The target was a DUF4251 domain-containing protein from a member of the Rikenellaceae, and the chain modelled may be only one domain of it. The binder was a nanobody, a single antibody domain that meets its target mainly through three loops, CDR1, CDR2 and CDR3. No binding was measured in this work: the structures and the outcomes described here were all computed by a structure prediction model.

Target sequence: MKKLFLSILMVSLVATVAAQDYTKKEVRDEKRTERQQAMVQQLTNALKTHNFTFSASQMTPQFMGPQQALNQWNNYVSVYPGYLEVSLPYVSVAQNVTTVPKRIEINTVRFNFWEDMNSGSQWTLVFQTEWGDVKYVFHLNYDINNGMATLTLVPNMGNTVSYTGTIQAN

Starting nanobody sequence: EVQLVESGGGQVETGGSLRLSCQASGSTDDILAVAWFRQRPGKEREFVATIIFALGLKTYGSSVKGRFTISRDNAKSTVYLQMNSLKPEDTAVYYCYAFAVGGDSWGQGTQVTVSS

A model of the two together, with the target as the first chain:
Amino acid sequence: MKKLFLSILMVSLVATVAAQDYTKKEVRDEKRTERQQAMVQQLTNALKTHNFTFSASQMTPQFMGPQQALNQWNNYVSVYPGYLEVSLPYVSVAQNVTTVPKRIEINTVRFNFWEDMNSGSQWTLVFQTEWGDVKYVFHLNYDINNGMATLTLVPNMGNTVSYTGTIQAN
Amino acid sequence: EVQLVESGGGQVETGGSLRLSCQASGSTDDILAVAWFRQRPGKEREFVATIIFALGLKTYGSSVKGRFTISRDNAKSTVYLQMNSLKPEDTAVYYCYAFAVGGDSWGQGTQVTVSS
């Protein structure tokens, strides 16, 4: 239902902007809206088929840690059908879990989704894996309107850490 | 170790409400997240809702969003599932699940039956 309302709203906005100003602005607005709708459709399909990459540009440890900027080429979560790859920085601040490395590097075929959820402009996916005797819950939220994603990493040993960034279809 | 006991199940009419409770005991300070799952007759266990404690992040399955609310009472080590606008397809055994330091725990389940 909210997907339909969002699509209708975007089409309606293009129609209302078609006013007196000029066909040149109207054409640019229509092309921008068409590209946005195509991108939303592509990402929606990638999220539904579990075939996407989250690229982190910032991290925030949830317990007494400062925000840190990240290089998106090296900091990501790639989800493929049947395969999960994680490469993320990790800060074990104020926790005495000395066995947790400063990076989380996961490559596994053993992971499962709790739910794929689309609620209008928000997509939320929760998935879980176990790597190196640590279980991880990943909470990924994507906002279609602003293109921002937030990934919250919850290991069963160590700190919860949040990352912000973008999602692309694989 | 964390032990979980669900309660609050029962029979209710379509459109009615129930509140399930999941009371935790044992190493409750180790709990990082609690989730509700359900198993409908003849179906596999499916996700209903979760709350991640550190951030208060809540997520709902698409079939229950807008009707169900998960909440936590820290003082009682209890997580609730408020179920409103119940439908016959919500009939299931509801299970509480705890994601905790050192391991996962499941409750025994509580039956919810929604009559037409």
């Amino acid at each position: 239902m909210k997907k339909l309302f969002l699509s209708i709203l975007m089409v309606s906005l293009v129609a209302t902007v078609a006013a007196q100003d000029y066909t040149k602005k109207e054409v640019r607005d229509e092309k921008r809206t068409e590209r946005q709708q195509a991108m939303v459709q592509q990402l929606t399909n990638a999220l539904k088929t579990h075939n996407f990459t989250f690229s982190a540009s910032q991290m925030t440890p949830q317990f007494m840690g400062p925000q840190q900027a990240l290089n998106q080429w090296n900091n990501y979560v790639s989800v493929y059908p049947g395969y999960l790859e994680v490469s993320l920085p990790y800060v074990s601040v104020a926790q005495n879990v000395t066995t947790v490395p400063k990076r989380i590097e996961i490559n596994t075929v053993r992971f499962n989704f709790w739910e794929d959820m689309n609620s209008g402009s928000q997509w939320t996916l929760v998935f879980q894996t176990e790597w190196g005797d640590v279980k991880y819950v990943f909470h990924l939220n994507y906002d279609i309107n602003n293109g921002m994603a937030t990934l919250t990493l919850v290991p069963n040993m160590g700190n919860t850490v949040s990352y912000t960034g973008t999602i692309q279809a694989n | 170790e964390v032990q979980l006991v669900e309660s609050g199940g029962g029979q209710v009419e379509t459109g009615g409400s129930l509140r399930l409770s999941c009371q935790a005991s044992g190493s409750t300070d180790d709990i990082l997240a609690v989730a509700w799952f359900r198993q409908r007759p003849g179906k596999e266990r499916e996700f209903v809702a979760t709350i991640i404690f550190a951030l208060g992040l809540k997520t709902y399955g698409s079939s229950v969003k807008g009707r169900f609310t998960i909440s936590r009472d820290n003082a009682k080590s209890t997580v609730y599932l408020q179920m409103n606008s119940l439908k016959p397809e919500d009939t299931a055994v509801y299970y509480c699940y705890a994601f905790a330091v050192g391991g996962d725990s499941w409750g025994q389940g509580t039956q919810v039956t929604v009559s037409s």

Residues were numbered sequentially along each chain, not by an antibody scheme. The site lay mostly on strands of the target. Its greasy part was formed by Trp114, Val126, Val137 and Val154, with threonines and His139 among them. Lys135 supplied a positive charge, and a loop around Asn156 and Gly158 offered polar groups and exposed backbone. In the starting model, the nanobody's CDR1 and CDR3 met the Val154–Asn156 region, CDR2 lay along His139 and Thr152, and framework residues Phe37 and Phe47 covered Trp114.

When the paired mutations leucine 32 to alanine and valine 101 to tryptophan were introduced into the starting design, binding to the target was predicted to decline. Leu32, in CDR1, had rested against the target's Val154 and Asn156, while Val101, in CDR3, had made only slight contact with Asn156. The variant could not be placed with confidence, so its new contacts are unknown. Alanine's smaller side chain probably gave up greasy contact, but the pair cannot be separated. The starting design was kept.

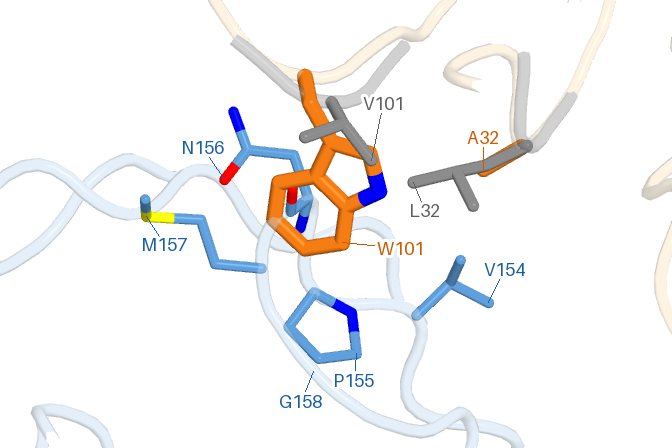
Leucine 32 to alanine and valine 101 to tryptophan, laid onto the earlier pose near target residues Val154, Asn156 and Gly158; old side chains are gray, new ones orange and the target blue. Dashes in these pictures mark polar contacts in a single prediction; a bond that most other predictions lack is treated as absent in the text.

After aspartate 104 to glutamate, the binder was predicted to hold on to the target more loosely than the best design so far did. Asp104, in CDR3, had formed a salt bridge with the target's Lys135. Glutamate carries the same charge on a longer side chain, so the loss may reflect reach rather than charge. The model gave no reliable placement to confirm this, and aspartate stayed.

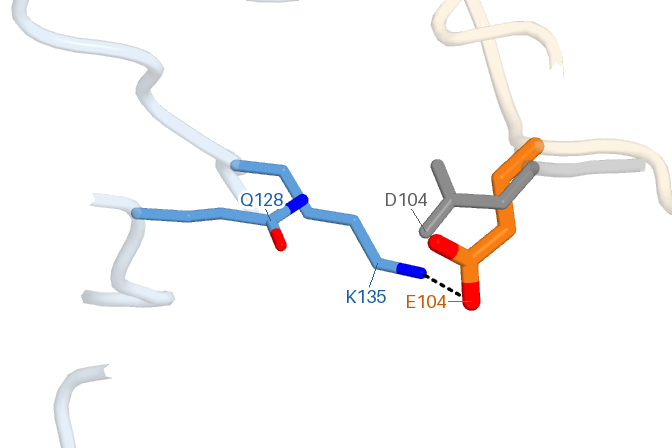
Aspartate 104 to glutamate, with target residues Gln128 and Lys135.

The binding call for leucine 55 to threonine against the target was a predicted loss. Leu55, in CDR2, had lain against the target's Gln62. Threonine is smaller and more polar, and may have covered that residue less well, though no trustworthy pose showed what replaced the contact. The mutation was not carried forward.

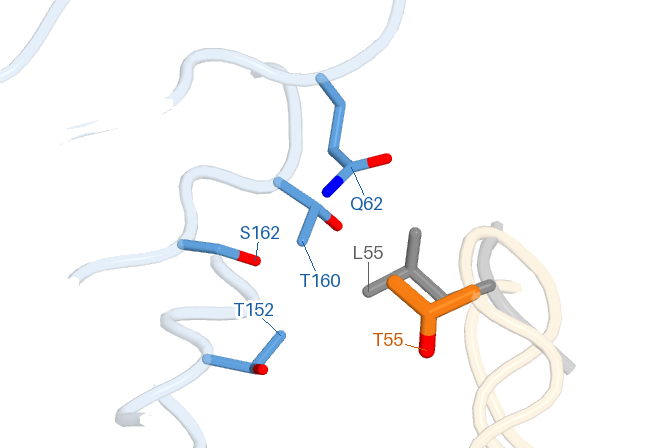
Leucine 55 to threonine, with target residues Gln62, Thr152, Thr160 and Ser162.

When isoleucine 52 to serine was introduced into the best design so far, binding was predicted to decline. Ile52, in CDR2, had been in contact with the target's His139 and Val154. Serine is small and polar, a poor substitute beside a valine, which probably explains the loss. The variant's own contacts could not be resolved, and isoleucine was retained.

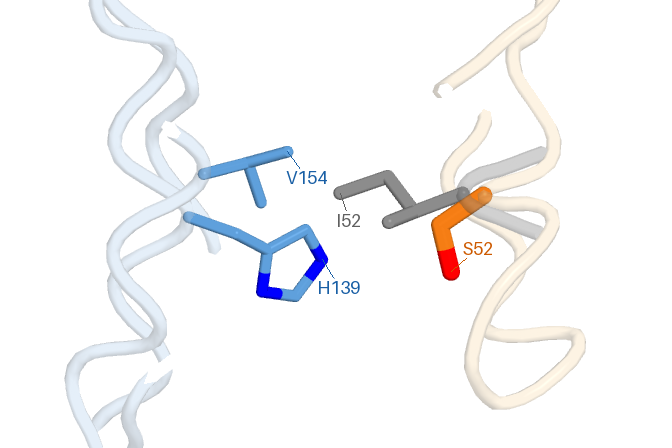
Isoleucine 52 to serine, laid onto the earlier pose beside target residues His139 and Val154.

After phenylalanine 99 to leucine and alanine 100 to isoleucine, made together in CDR3, the binder was predicted to hold on to the target more tightly than the best design so far did. Phe99 had spread over six target residues, from Lys135 to Asn156; Leu99 kept contact with Lys135, Val137 and Asn156. Ala100 had made little contact, but the backbone of Ile100 now formed a hydrogen bond to Asn156, as did that of Gly103. These bonds may have outweighed the lost aromatic contact, although neither mutation was tested alone. Both were carried forward.

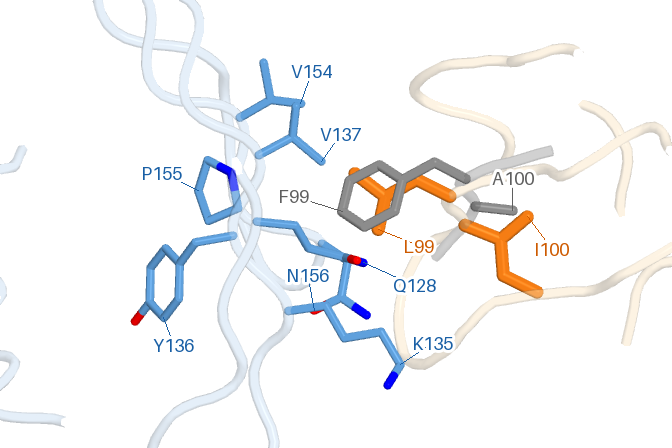
Phenylalanine 99 to leucine and alanine 100 to isoleucine, with target residues Lys135, Val137, Val154 and Asn156.

The binding call for leucine 32 to isoleucine against the target was a predicted loss. Leu32 had touched both Val154 and Asn156 of the target; Ile32 kept only Asn156. Elsewhere, the binder's Lys65 lost its hydrogen bond to Ser119. The two side chains are equally greasy, so the difference probably lay in their shape. Leucine remained at position 32.

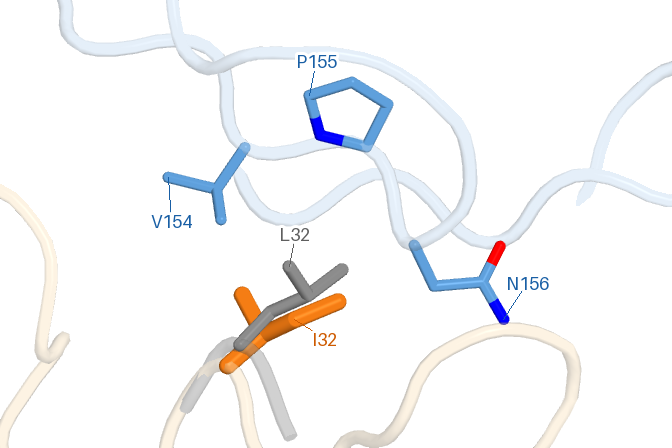
Leucine 32 to isoleucine, with target residues Val154, Pro155 and Asn156.

When leucine 32 to tryptophan and glycine 103 to threonine were introduced together into the best design so far, binding was predicted to decline sharply. Leu32 had covered Val154 and Asn156, and the backbone of Gly103 had been hydrogen-bonded to Asn156. Both replacements are bulkier and may have crowded this part of the target, but the model did not settle on a pose and the two effects cannot be divided. Neither mutation was kept.

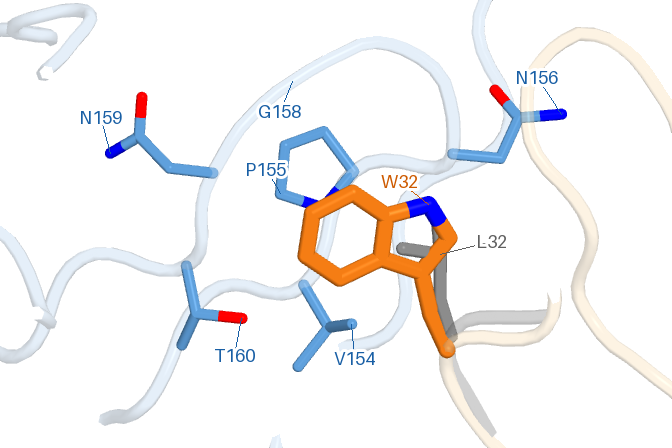
Leucine 32 to tryptophan, from the round that also changed glycine 103, with target residues Val154, Asn156 and Gly158.

After threonine 50 to serine and glycine 102 to proline, the binder was predicted to hold on to the target far more loosely than the best design so far did. Thr50, in CDR2, had made marginal contact with Trp114. Gly102, in CDR3, had shared a backbone-to-backbone hydrogen bond with the target's Asn156. Proline's ring restricts the backbone and may have disturbed that pairing, but the variant had no dependable pose and the mutations came as a pair. Both were dropped.

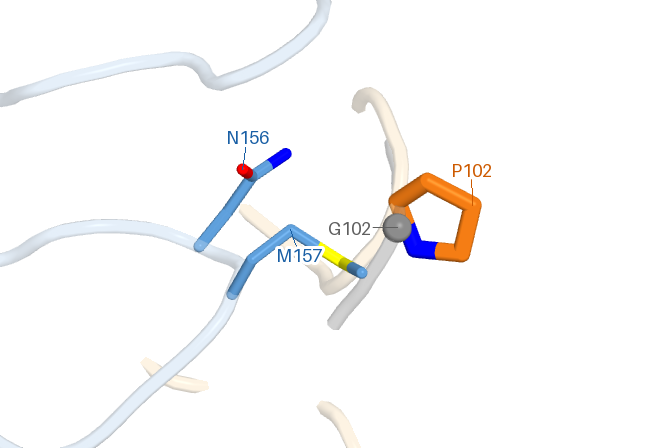
Glycine 102 to proline, from the round that also changed threonine 50, laid onto the earlier pose beside target residues Asn156 and Met157.

The binding call for leucine 57 to isoleucine with tyrosine 97 to glycine against the target was a large predicted loss. Leu57, in CDR2, had touched His139 and Thr152, while Tyr97, in CDR3, had lain against Trp114. Glycine has no side chain to replace the aromatic ring, which may account for much of the damage. With no confident model and two changes at once, that remains an inference. The earlier design was retained.

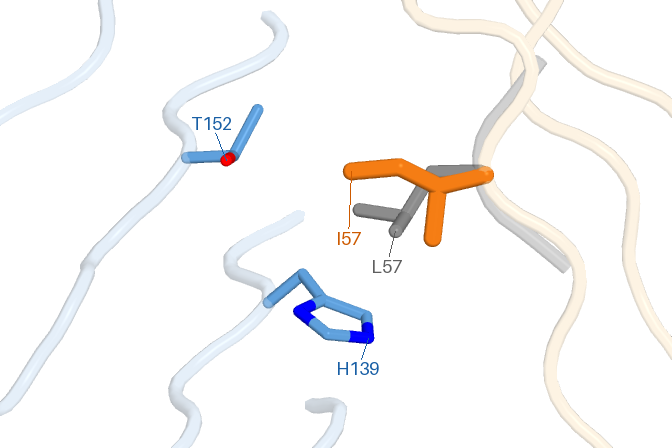
Leucine 57 to isoleucine, from the round that also changed tyrosine 97, laid onto the earlier pose with target residues His139 and Thr152.

When alanine 35 to serine and leucine 57 to isoleucine were introduced into the best design so far, binding was predicted to decline sharply. Ala35, in CDR1, had made slight contact with Trp114, and Leu57 had its usual contacts with His139 and Thr152. Serine places a polar hydroxyl near the tryptophan, a possible source of trouble, but the uncertain pose left the cause open. Neither change was carried forward.

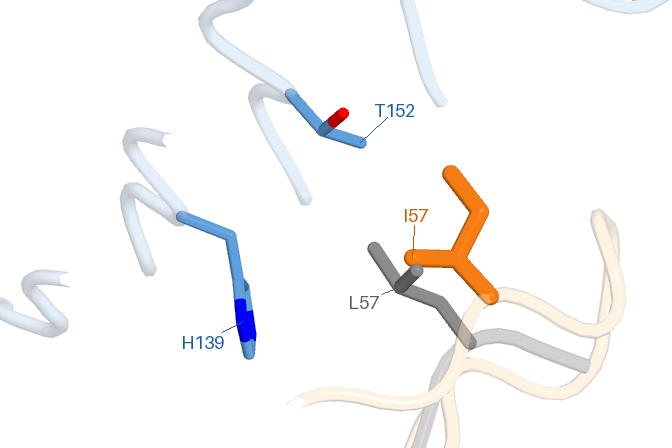
Leucine 57 to isoleucine, from the round that also changed alanine 35, with target residues His139 and Thr152.

After leucine 57 to isoleucine and valine 101 to threonine, the binder was predicted to hold on to the target more tightly than the best design so far did. Ile57 kept the contacts of Leu57 with His139 and Thr152, and Thr101 touched Asn156 as lightly as Val101 had. Nearby, Ala54 took over from Leu55 in contacting Gln62. These small shifts do not clearly explain the gain, nor can it be assigned to either mutation. Both entered the best design so far.

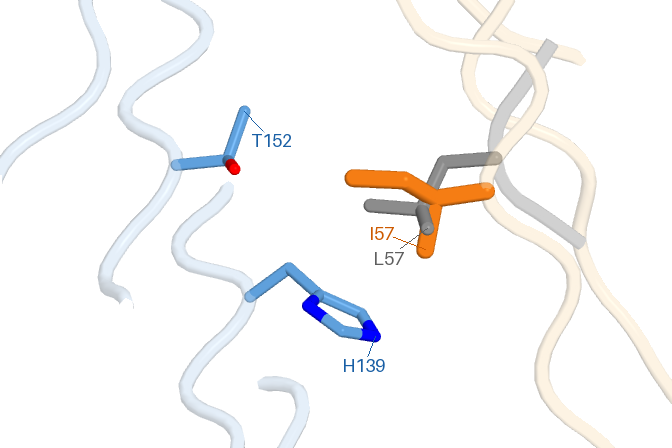
Leucine 57 to isoleucine, from the round that also changed valine 101, with target residues His139 and Thr152.

The binding call for threonine 101 to alanine against the target was a large predicted loss. Both side chains made only slight contact with the target's Asn156, so the contacts do not explain the size of the effect. Alanine does lack threonine's hydroxyl, but what that group was doing was not apparent. This single mutation showed that the design now depended on threonine over alanine here, and threonine was kept.

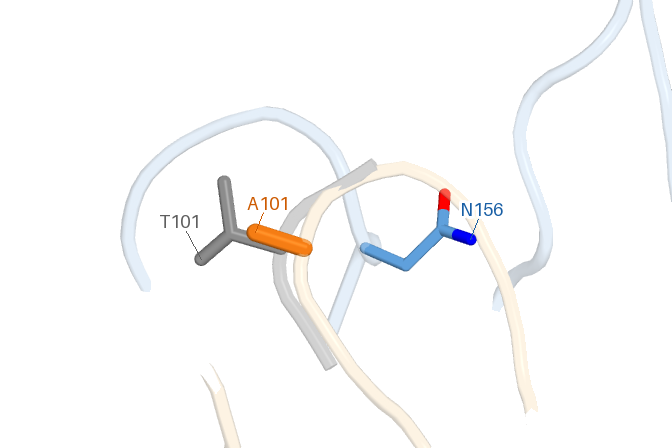
Threonine 101 to alanine, with target residue Asn156.

When alanine 33 to leucine was introduced into the best design so far, binding was predicted to improve greatly. Ala33, in CDR1, had no steady contact with the target. Leu33 reached Trp114, Val137 and Val154, and its larger greasy side chain probably suited that hydrophobic patch. A backbone hydrogen bond from Ser62 to Glu115 disappeared, evidently without cancelling the benefit. Leucine 33 was carried forward.

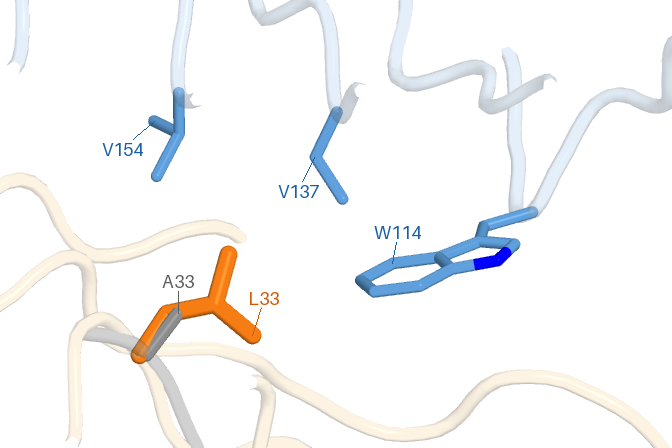
Alanine 33 to leucine, with target residues Trp114, Val137 and Val154.

After leucine 32 to lysine and glycine 103 to aspartate, the binder was predicted to hold on to the target about as tightly as the best design so far did. Lys32 lost Val154 but kept Asn156, and its side chain gained a hydrogen bond to the backbone of Gly158. Asp103 preserved the backbone hydrogen bond to Asn156 that Gly103 had made. The polar gain may have offset the lost greasy contact. The pair was not adopted.

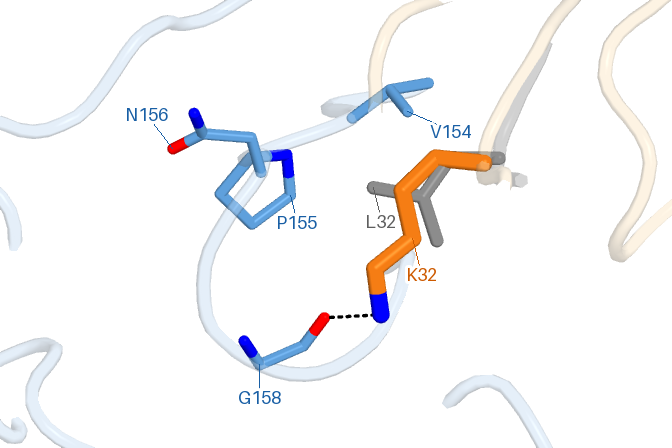
Leucine 32 to lysine, from the round that also changed glycine 103, with target residues Val154, Asn156 and Gly158.

The binding call for leucine 32 to lysine alone against the target was no predicted change. Lys32 again gave up Val154, kept Asn156 and bonded to the backbone of Gly158, while the backbone bond from Ser62 to Glu115 returned. The same exchange of greasy for polar contact may explain the balance. With no predicted advantage, leucine stayed.

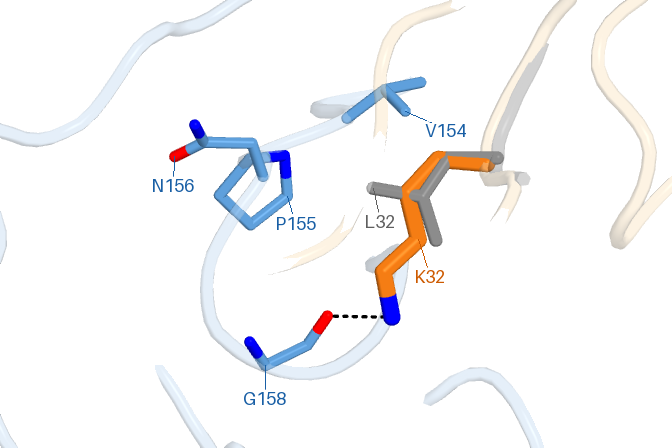
Leucine 32 to lysine as a single mutation, with target residues Val154, Asn156 and Gly158.

When leucine 32 to lysine and leucine 55 to threonine were introduced together into the best design so far, binding was predicted to hold steady. Lys32 made the contacts already described. Leu55 had only grazed Gln62, Thr152, Thr160 and Ser162, whereas Thr55 settled against Gln62. Contact with Thr152 passed from Ile57 to Ile52. These exchanges appeared roughly balanced, and neither mutation was carried forward.

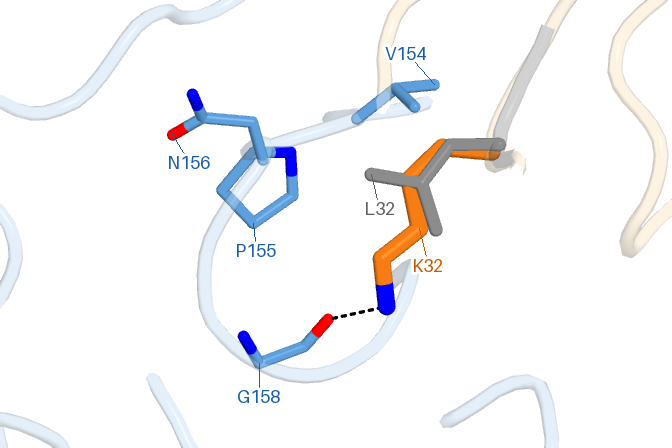
Leucine 32 to lysine, from the round that also changed leucine 55, with target residues Val154, Asn156 and Gly158.

After leucine 55 to threonine alone, the binder was predicted to hold on to the target about as tightly as the best design so far did. Thr55 again exchanged scattered, slight contacts for a firmer one with Gln62. The same mutation had been a predicted loss in the starting design, so its effect depended on the surrounding sequence; the contacts do not show why. Leucine was retained.

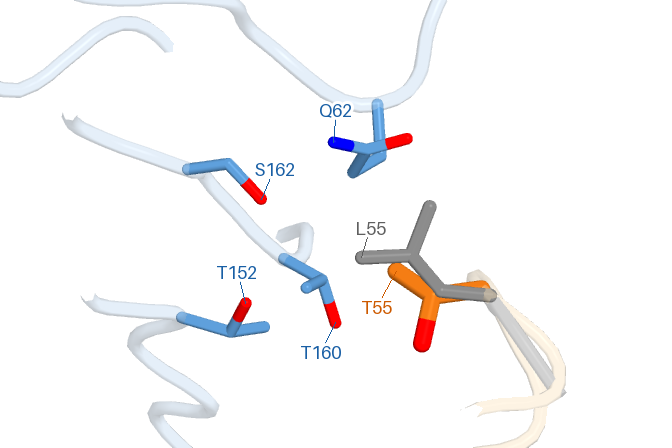
Leucine 55 to threonine as a single mutation, with target residues Gln62, Thr152, Thr160 and Ser162.

The best design overall was therefore the one completed by alanine 33 to leucine. It also carried leucine 57 to isoleucine, phenylalanine 99 to leucine, alanine 100 to isoleucine and valine 101 to threonine, and was predicted to bind far better than the starting design.

Final nanobody sequence: EVQLVESGGGQVETGGSLRLSCQASGSTDDILLVAWFRQRPGKEREFVATIIFALGIKTYGSSVKGRFTISRDNAKSTVYLQMNSLKPEDTAVYYCYALITGGDSWGQGTQVTVSS

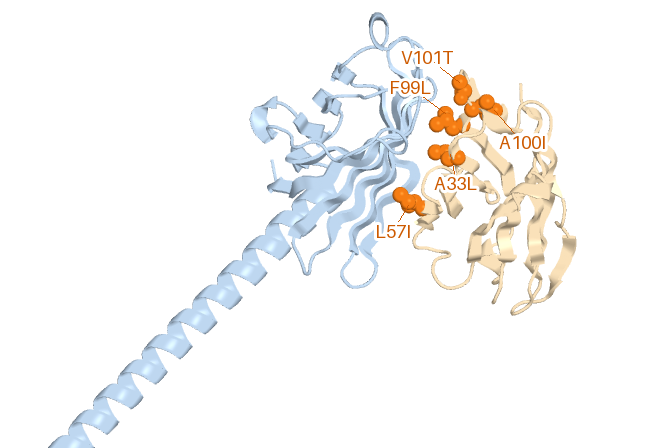
The whole final complex, with the target in pale blue, the binder in pale orange and the side chains that differ from the start as orange spheres.

Taken together, the predictions favored a binder that covers the target's greasy strands and also engages Lys135 and the Asn156 loop. The clearest lesson came from position 33, where leucine, tested alone, filled space against Trp114, Val137 and Val154 that alanine had left empty. Position 52 also favored a greasy side chain, and serine there was unfavorable. Tyr97 and Ala35 both faced Trp114; replacing them with glycine and serine accompanied large predicted losses, but always alongside a change at position 57. Isoleucine 57 itself was compatible with a better design, so it was not harmful in every setting.

Near Lys135, the predictions favored aspartate at position 104 over the longer glutamate. Around Asn156, they favored keeping the CDR3 backbone close enough for hydrogen bonds. Leucine 99 with isoleucine 100 was a favorable pair, proline 102 was best avoided, though it was tested only with another change, and aspartate 103 was tolerated beside lysine 32. Position 101 needed threonine rather than alanine, for reasons the contacts did not reveal.

Position 32 favored leucine over isoleucine, while lysine was an equal alternative in the final design; alanine and tryptophan appeared only in unfavorable pairs. Position 55 accepted leucine or threonine in the final design, but not equally in the starting one. The predictions thus favored filling the greasy patch first, preserving the charge pair and the backbone bonds, and retesting peripheral positions whenever the surrounding sequence changes.